The target was urease subunit beta from Mycobacterium bovis: MIPGEIFYGSGDIEMNAAALSRLQMRIINAGDRPVQVGSHVHLPQANRALSFDRATAHGYRLDIPAATAVRFEPGIPQIVGLVPLGGRREVPGLTLNPPGRLDR

The starting antibody Fv, numbered sequentially along each chain, was: VH: QVQLQQSGPRLVRPSQTLSLTCAISGDSVSSRLAVWSWIRQSPSRGLEWLGRTYYRGTWSNDYAVSVKSRITVNPDTSRNQFTLQLNSVTPEDTALYYCAREGNPFLVNKIYAFEYWGQGTLVTVSS VL: QSALTQPASVSGSPGQSITISCTGTSSDPGLLSLVNWYQQHPDKAPKVLLYEVSKRPSGVSSRFSGSKSGNTASLTISGLQAEDQADYHCSSDKLLKIWVFGGGTKLTVL

Computed backbone of the complex, before any changes:
Amino acid sequence: MIPGEIFYGSGDIEMNAAALSRLQMRIINAGDRPVQVGSHVHLPQANRALSFDRATAHGYRLDIPAATAVRFEPGIPQIVGLVPLGGRREVPGLTLNPPGRLDR
Amino acid sequence: QVQLQQSGPRLVRPSQTLSLTCAISGDSVSSRLAVWSWIRQSPSRGLEWLGRTYYRGTWSNDYAVSVKSRITVNPDTSRNQFTLQLNSVTPEDTALYYCAREGNPFLVNKIYAFEYWGQGTLVTVSS
Amino acid sequence: QSALTQPASVSGSPGQSITISCTGTSSDPGLLSLVNWYQQHPDKAPKVLLYEVSKRPSGVSSRFSGSKSGNTASLTISGLQAEDQADYHCSSDKLLKIWVFGGGTKLTVL
């Protein structure tokens, strides 16, 4: 069992798996051109020029605001936060549903 | 605690293959948190990283350009060890050889440095 | 050829601070992003002192500190002690795939 792994039961989704859902990852652009990765991208599908642990990143996206992106300059490693696809409802901690928001 | 124990011959003839083994205790050679490297040290070249093997769902290797045509680093999961083979050796391959463990470079809670070292094996390449 | 240049030797007296440099010889913009420092006593394997420029593993004295400016990383040893007499090696990786070591620095404590 690896840290950050999410477990699902048949016919229901157990929210305790969200307690292991946040992680940080170092990513490096091994290409010769800058690469941008948007907030919605399933991270293992990001441009192949980016080197990172894609197996550990399975099911994750960047922990950045919707409709924003991170730019990876060639040869410079960056540390980024990751959250599961599906957003904050699947992560540990206080989940609030503020006015005007349908879920967290 | 991770411990690395080296074994292998100390004298190798020119043109033969240098083979060393590194046995692992306190961790698994197939750990997704680890990278397994060979490093050598000589008075003329200092410390020189040679290559590594690691498991991330499949096995991968990276090798130093200087030895890439002659080197193989292999895991052995059944014996929990990894090996170095360096083909076609010359006297310039005479060195103190170390195996070492480093953390997964992409995980920030791991130390990406050679934190655990074997005891070293002085290998002489001579007629 | 090492892409990292260290002075061959440095010396200091007990209680002084000394600094050992590690300078990149290439224009690679990623070189020295993740610099490590190792201490090696005679007949022993190297021991990591610092990683990622300035981070100390558990058990390493706060007398050891690291920094980077431009194309040079530095190891500073404050309050120099006799047991600090050793060889010191810097390393950096390229693209998180290939390691390069500096030539090493012999520290003599007078």

All structures and effects described here were predicted by a model rather than measured, and real binding may differ.

The first variant changed VL Ser33 to Gln, at a CDR-L1 position where the serine rested against target Pro77. Predicted binding was stronger, and the variant became the current lead. The glutamine kept the contact with Pro77 and also reached target Ile76. A side chain larger than serine probably covered this target loop more fully.

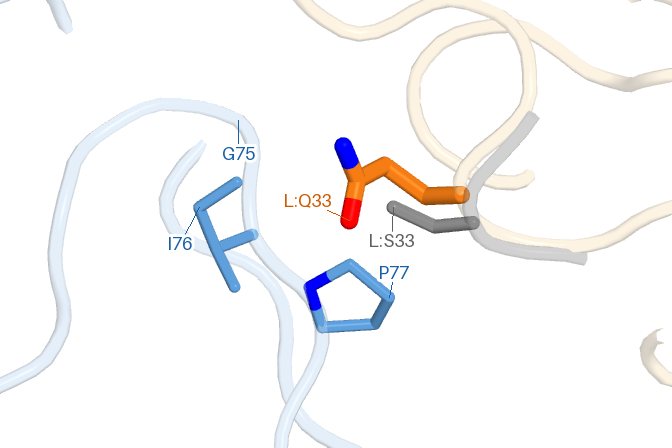
VL Ser33 to Gln beside target Gly75, Ile76 and Pro77, with the old side chain in gray, the new one in orange and target residues in blue. Each close-up shows one of several predicted models, with close polar atoms joined by dashes; the discussion ignores those that don't recur across predictions.

In CDR-L3, VL Leu95 to Trp replaced a leucine that lay against target Ile28 and Ala30. The substitution was predicted to be deleterious and was not kept. The tryptophan touched Ala30 but not Ile28. VH Val108 lost target Gln24 and Arg26, and VL Leu34 also lost Arg26, while new VH contacts formed with target Glu5 and Tyr8. The indole may have been too bulky for the site, shifting the antibody as a whole.

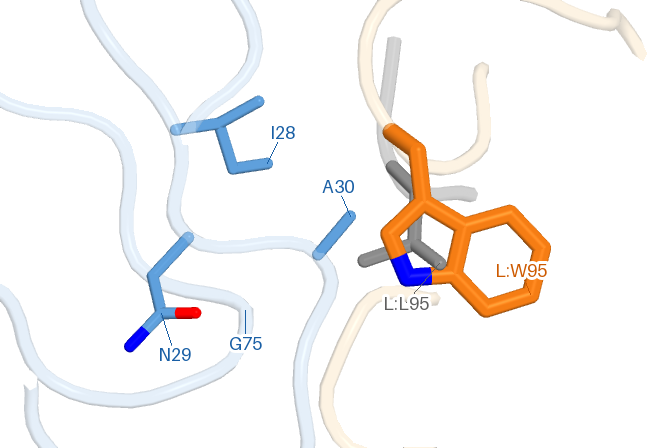
VL Leu95 to Trp, with target Ile28, Asn29, Ala30 and Gly75.

VH Val108 to Tyr altered a CDR-H3 residue that touched Gln24, Arg26 and Ile79 on the target's strands. Predicted binding was much weaker, so the valine stayed. The tyrosine still met Gln24 and Ile79 and added a main-chain hydrogen bond with Gln24, but it no longer touched Arg26. These modest changes did not explain so large a loss, although a big aromatic ring may have fitted poorly where a compact residue had sat.

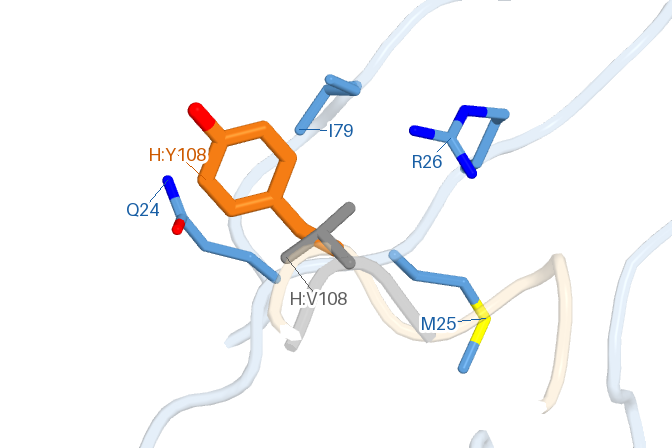
VH Val108 to Tyr near target Gln24, Met25, Arg26 and Ile79.

VL Gln33 to Glu placed a negative charge on the side chain lying against target Ile76 and Pro77. This was predicted to be neutral, and the current lead was retained. The glutamate kept both contacts, with minor rearrangements elsewhere in the interface. Because glutamate and glutamine have nearly the same shape, the result suggested that packing mattered more than charge here.

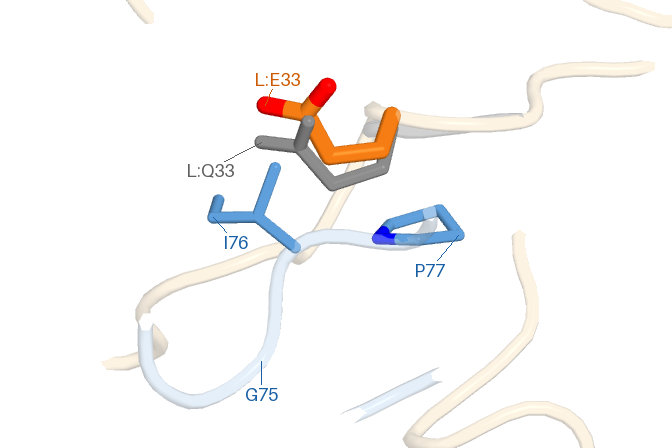
VL Gln33 to Glu beside target Gly75, Ile76 and Pro77.

VH Phe106 to Val removed a CDR-H3 ring that lay across target Ser51, Phe52 and Asp53, at a residue whose main chain was hydrogen-bonded to that of target Arg26. The substitution was expected to reduce affinity greatly and was discarded. The model could no longer place the antibody reliably on the target. A short, branched valine probably could not span the surface that the ring had covered.

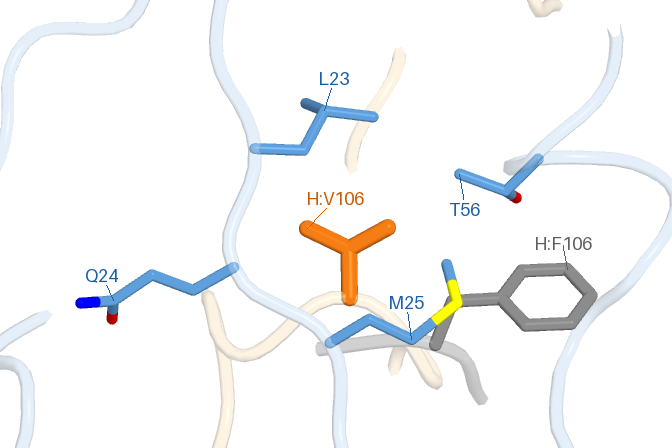
VH Phe106 to Val, with the earlier binder overlaid on the new pose and target Leu23, Gln24, Met25 and Thr56 drawn.

In CDR-H2, VH Arg56 to Tyr replaced the salt-bridge partner of target Asp53. Predicted binding was about the same, and the arginine was kept. The tyrosine rested against Asp53, while VH Asn104 lost its hydrogen bond to that residue and VH Val108 parted from target Arg26. Other VH residues gained contacts with target Pro3 and Met15. Either the polar bonds to Asp53 contributed little or the new contacts made up for them.

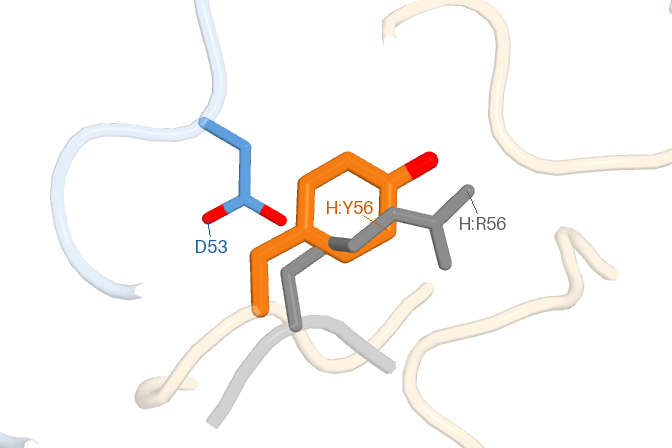
VH Arg56 to Tyr, with target Asp53.

VL Gln33 to Val shortened the side chain that touched target Ile76 and Pro77 and made it nonpolar. Affinity was expected to be essentially unchanged, so the current lead stood. The valine touched only Pro77. The Ile76 contact therefore seemed dispensable, and the earlier gain over serine may have come from better coverage of the proline.

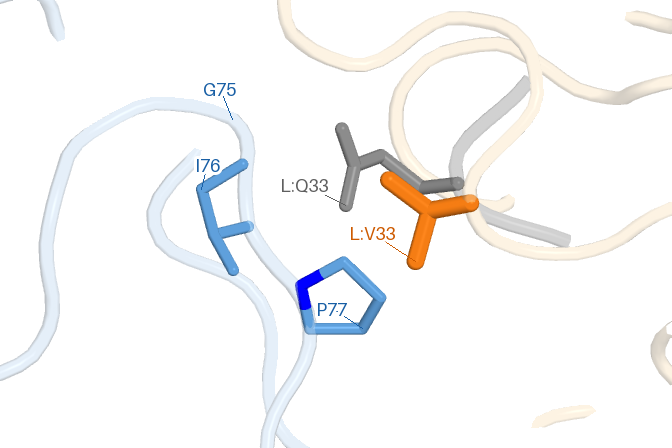
VL Gln33 to Val near target Gly75, Ile76 and Pro77.

VL Leu95 to Asn put a polar residue of similar size in place of the leucine beside target Ile28 and Ala30. Predicted binding was weaker, and the variant was set aside. The asparagine reached both residues, but the salt bridge from VH Arg56 to target Asp53 disappeared, as did the contact between VH Val108 and target Arg26. An amide is costly to remove from water, and these nonpolar neighbours probably offered little in return.

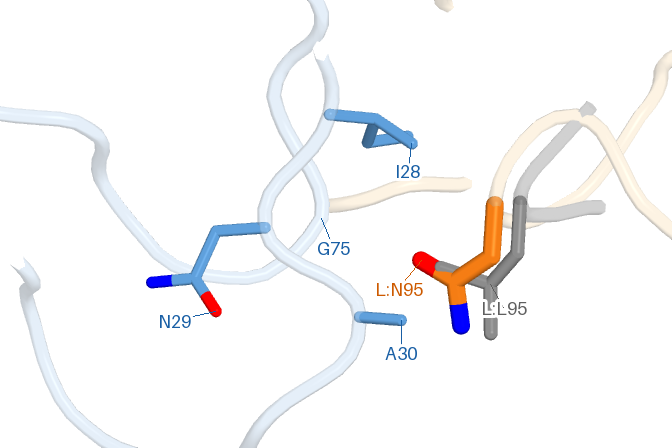
VL Leu95 to Asn, with target Ile28, Asn29, Ala30 and Gly75.

In CDR-L2, VL Glu52 to Trp exchanged a carboxylate that formed a salt bridge with target Arg26 for a large uncharged ring. The substitution was predicted to be strongly deleterious and was dropped. No dependable binding pose emerged. Loss of the charge pairing was a likely cause, although crowding by the indole could also have contributed.

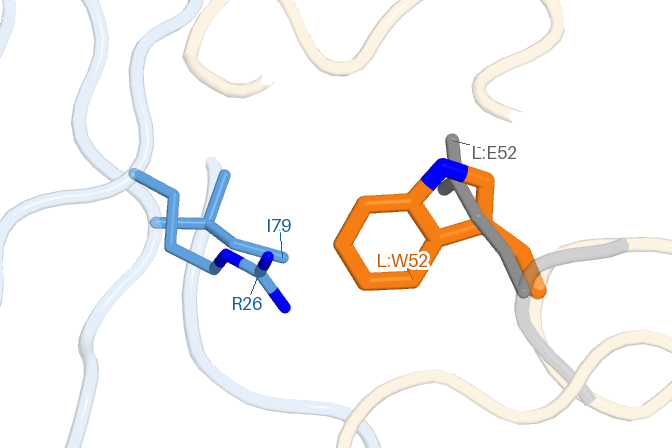
VL Glu52 to Trp, with the earlier binder overlaid on the new pose and target Arg26 and Ile79 drawn.

VH Ala34 to Leu enlarged a CDR-H1 residue that had no consistent contact with the target. The substitution was expected to enhance affinity, and it joined VL Gln33 in the current lead. The leucine made no lasting target contact either, and the only change at the interface was that VH Val108 ceased to touch target Arg26. The contacts thus did not explain the gain. Better packing within the antibody, steadying its binding loops, was one possibility.

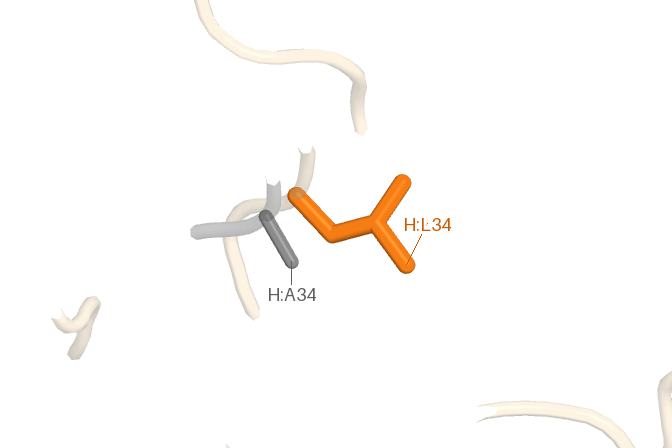
VH Ala34 to Leu, with no target residue close enough to be drawn.

VL Leu95 to Asn was then made in this new background, where the leucine still lay against target Ile28 and Ala30. It was again predicted to be deleterious, and the leucine remained. This time the asparagine touched only Ala30, and no contacts were lost elsewhere. A penalty in both backgrounds pointed to a local preference for a nonpolar side chain.

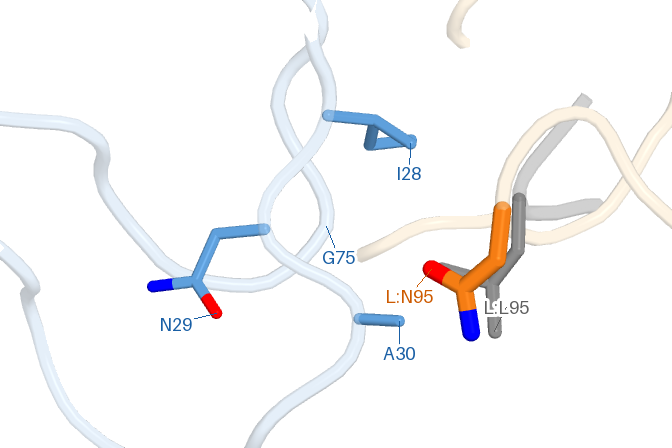
VL Leu95 to Asn in the VH Leu34 background, with target Ile28, Asn29, Ala30 and Gly75.

VL Gln33 to Val was also repeated, with the glutamine still touching target Ile76 and Pro77. The predicted effect was neutral, and glutamine was retained. The valine once more met Pro77 alone, while VH Leu33 picked up contacts with target Glu5, Ile6 and Gly9. These additions near the target's N terminus apparently brought no net benefit.

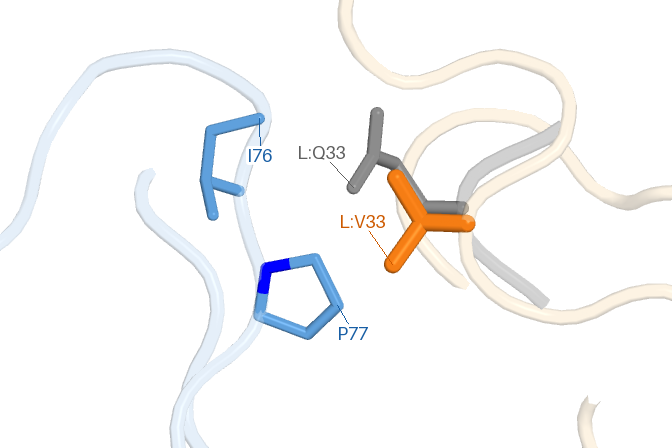
VL Gln33 to Val in the VH Leu34 background, with the earlier binder overlaid on the new pose near target Ile76 and Pro77.

VH Val108 to Pro changed the CDR-H3 residue that by then touched target Gln24 and Ile79. The substitution was predicted to be beneficial and was carried into the current lead. The proline preserved both contacts and added one with target Met25. Its ring is compact and restricts the main chain, so it may have held the loop in a shape suited to the target's strands without the bulk of tyrosine.

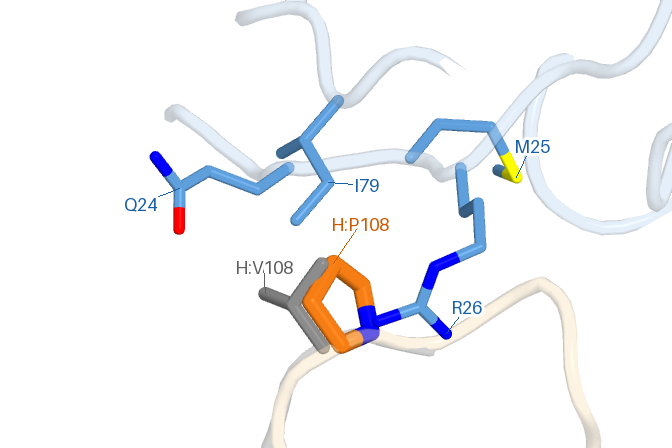
VH Val108 to Pro near target Gln24, Met25, Arg26 and Ile79.

In CDR-L3, VL Leu96 to Phe enlarged a side chain that rested on target Arg26 and Ile28. The variant was expected to have reduced affinity and was not adopted. The phenylalanine kept those contacts and reached target Pro77, and VH Arg32 engaged target Met1, Pro3 and Ile6, but VL Leu95 lost target Ala30. The ring may have displaced its neighbour, at a cost that the added contacts did not repay.

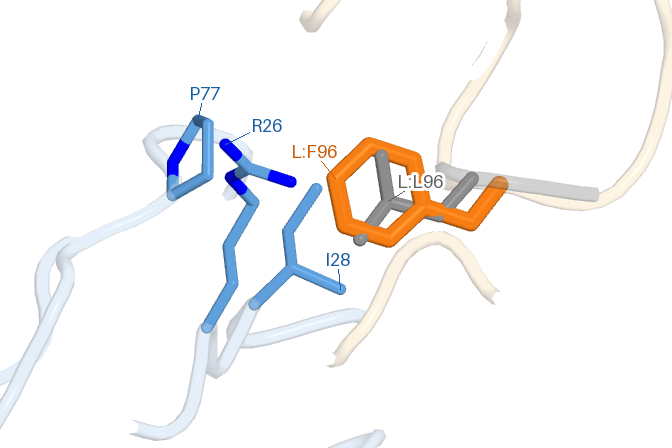
VL Leu96 to Phe, with the earlier binder overlaid on the new pose near target Arg26, Ile28 and Pro77.

VH Phe106 to Met exchanged the ring lying on target Ser51, Phe52 and Asp53 for a flexible nonpolar chain. Predicted binding was far weaker, and the current lead was unchanged. The modelled complex was too uncertain for contacts to be assigned. Together with the valine variant, this suggested that hydrophobicity alone was insufficient and that the site favored a flat, rigid ring.

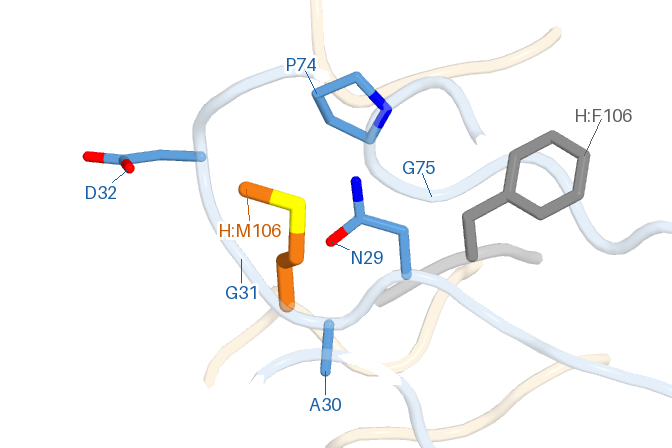
VH Phe106 to Met, with the earlier binder overlaid on the new pose and target Asn29 through Asp32, Pro74 and Gly75 drawn.

VH Leu107 to Ala trimmed a CDR-H3 side chain that only grazed target Gln24, Met25 and Thr56. A large reduction in affinity was predicted, so the leucine was kept. The antibody no longer had a well-defined position on the target. Such light contacts did not account for the effect, and the leucine may instead have supported the conformation of the loop around VH Phe106.

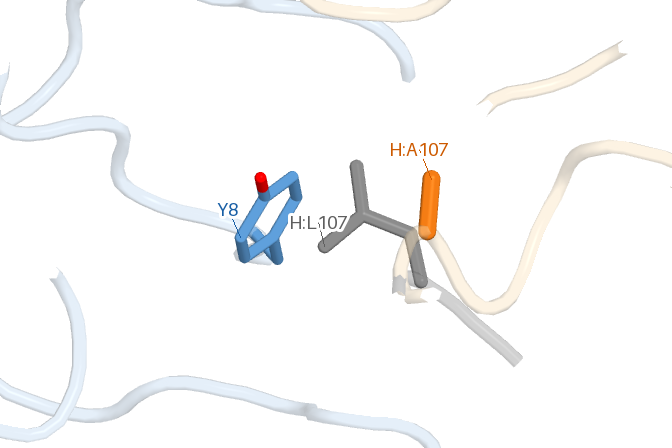
VH Leu107 to Ala, with the earlier binder overlaid on the new pose and target Tyr8 drawn.

Also in CDR-H3, VH Asn104 to Arg put a positive charge where the asparagine had formed a hydrogen bond with target Asp53. It was predicted to be highly deleterious and was rejected. Although arginine can pair with aspartate, the model found no convincing arrangement of the complex. The hydrogen bond had been lost without net penalty in the VH Tyr56 variant, so the length or charge of arginine, or a disturbed loop shape, seemed the likelier cause.

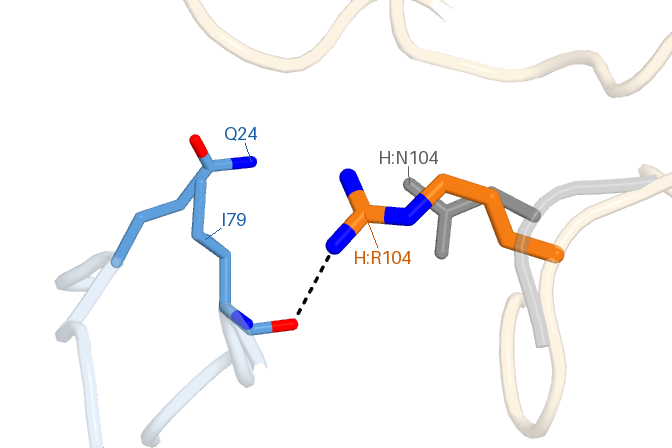
VH Asn104 to Arg, with the earlier binder overlaid on the new pose and target Gln24 and Ile79 drawn.

VH Leu107 to His introduced a polar ring at the position that lightly brushed target Gln24, Met25 and Thr56. Predicted binding was much weaker, and the substitution was not carried forward. As with alanine, the pose was unreliable. Since neither a small residue nor a larger polar one could stand in, both the size and the nonpolar character of leucine probably mattered.

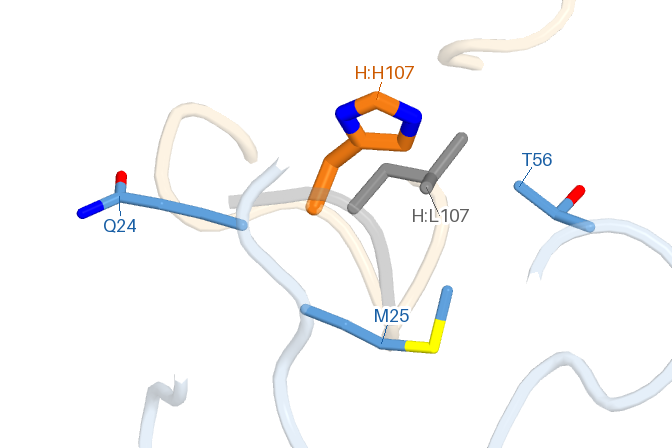
VH Leu107 to His, with target Gln24, Met25 and Thr56.

VH Phe106 to Tyr added a hydroxyl to the ring that covered target Ser51, Phe52 and Asp53. The substitution was predicted to be neutral, and phenylalanine was retained. The tyrosine kept these contacts and the main-chain hydrogen bond with target Arg26, although VH Arg56 lost its salt bridge to Asp53. Tolerance of tyrosine, but not of valine or methionine, supported the inference that this position needed an aromatic ring.

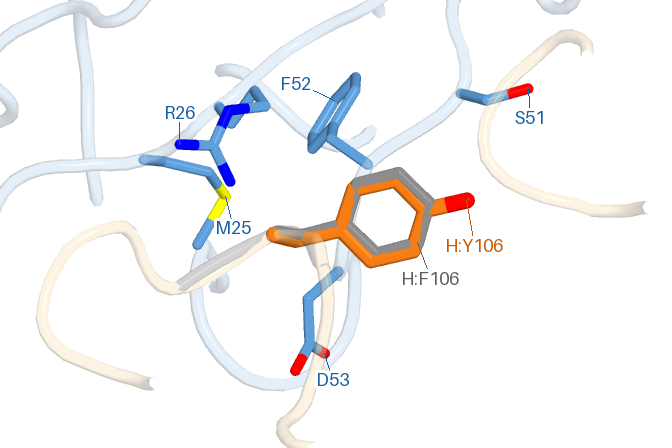
VH Phe106 to Tyr, with target Met25, Arg26, Ser51, Phe52 and Asp53.

The best design overall combined VL Ser33 to Gln, VH Ala34 to Leu and VH Val108 to Pro. Its interface was modelled with confidence, and its predicted binding was much stronger than that of the starting antibody. Its sequence was: VH: QVQLQQSGPRLVRPSQTLSLTCAISGDSVSSRLLVWSWIRQSPSRGLEWLGRTYYRGTWSNDYAVSVKSRITVNPDTSRNQFTLQLNSVTPEDTALYYCAREGNPFLPNKIYAFEYWGQGTLVTVSS VL: QSALTQPASVSGSPGQSITISCTGTSSDPGLLQLVNWYQQHPDKAPKVLLYEVSKRPSGVSSRFSGSKSGNTASLTISGLQAEDQADYHCSSDKLLKIWVFGGGTKLTVL

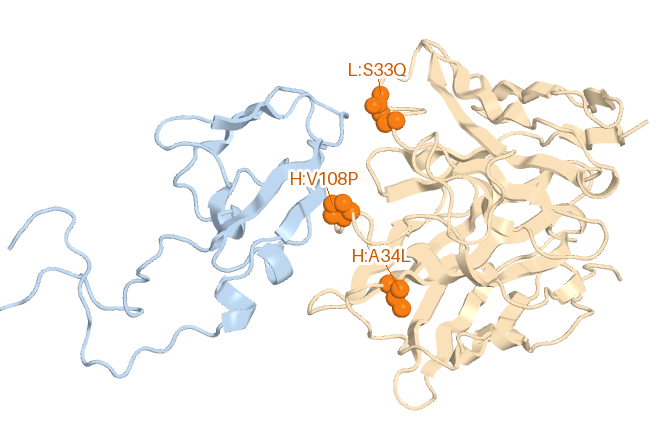
The whole final complex, with the target in pale blue, the antibody in pale orange and the side chains that differ from the start as orange spheres.

The predictions favored a binder organized around target Arg26 and the nearby loop from Ser51 to Asp53. In CDR-H3, VH Pro105 and Phe106 made main-chain hydrogen bonds to Arg26. The preferred side chains in this antibody loop were asparagine at VH 104, an aromatic ring at VH 106, leucine at VH 107 and a compact residue, best of all proline, at VH 108. On the VL side, the predictions favored keeping Glu52 paired with target Arg26 and keeping the medium-sized, nonpolar Leu95 and Leu96 around target Ile28. There was more freedom at VL 33, where Gln, Glu and Val served about equally against target Pro77, and at VH 56, where Tyr could replace Arg. Leucine was preferred to alanine at VH 34 despite making no steady target contact.

The changes to avoid, according to the predictions, were loss of the ring at VH 106, a small or polar residue at VH 107, arginine at VH 104, a polar amide at VL 95, and bulky aromatics at VH 108 or at VL 52, 95 or 96. Extra contacts with the target's N-terminal segment never accompanied stronger predicted binding, so a close fit at the existing site appeared to matter more than a wider footprint.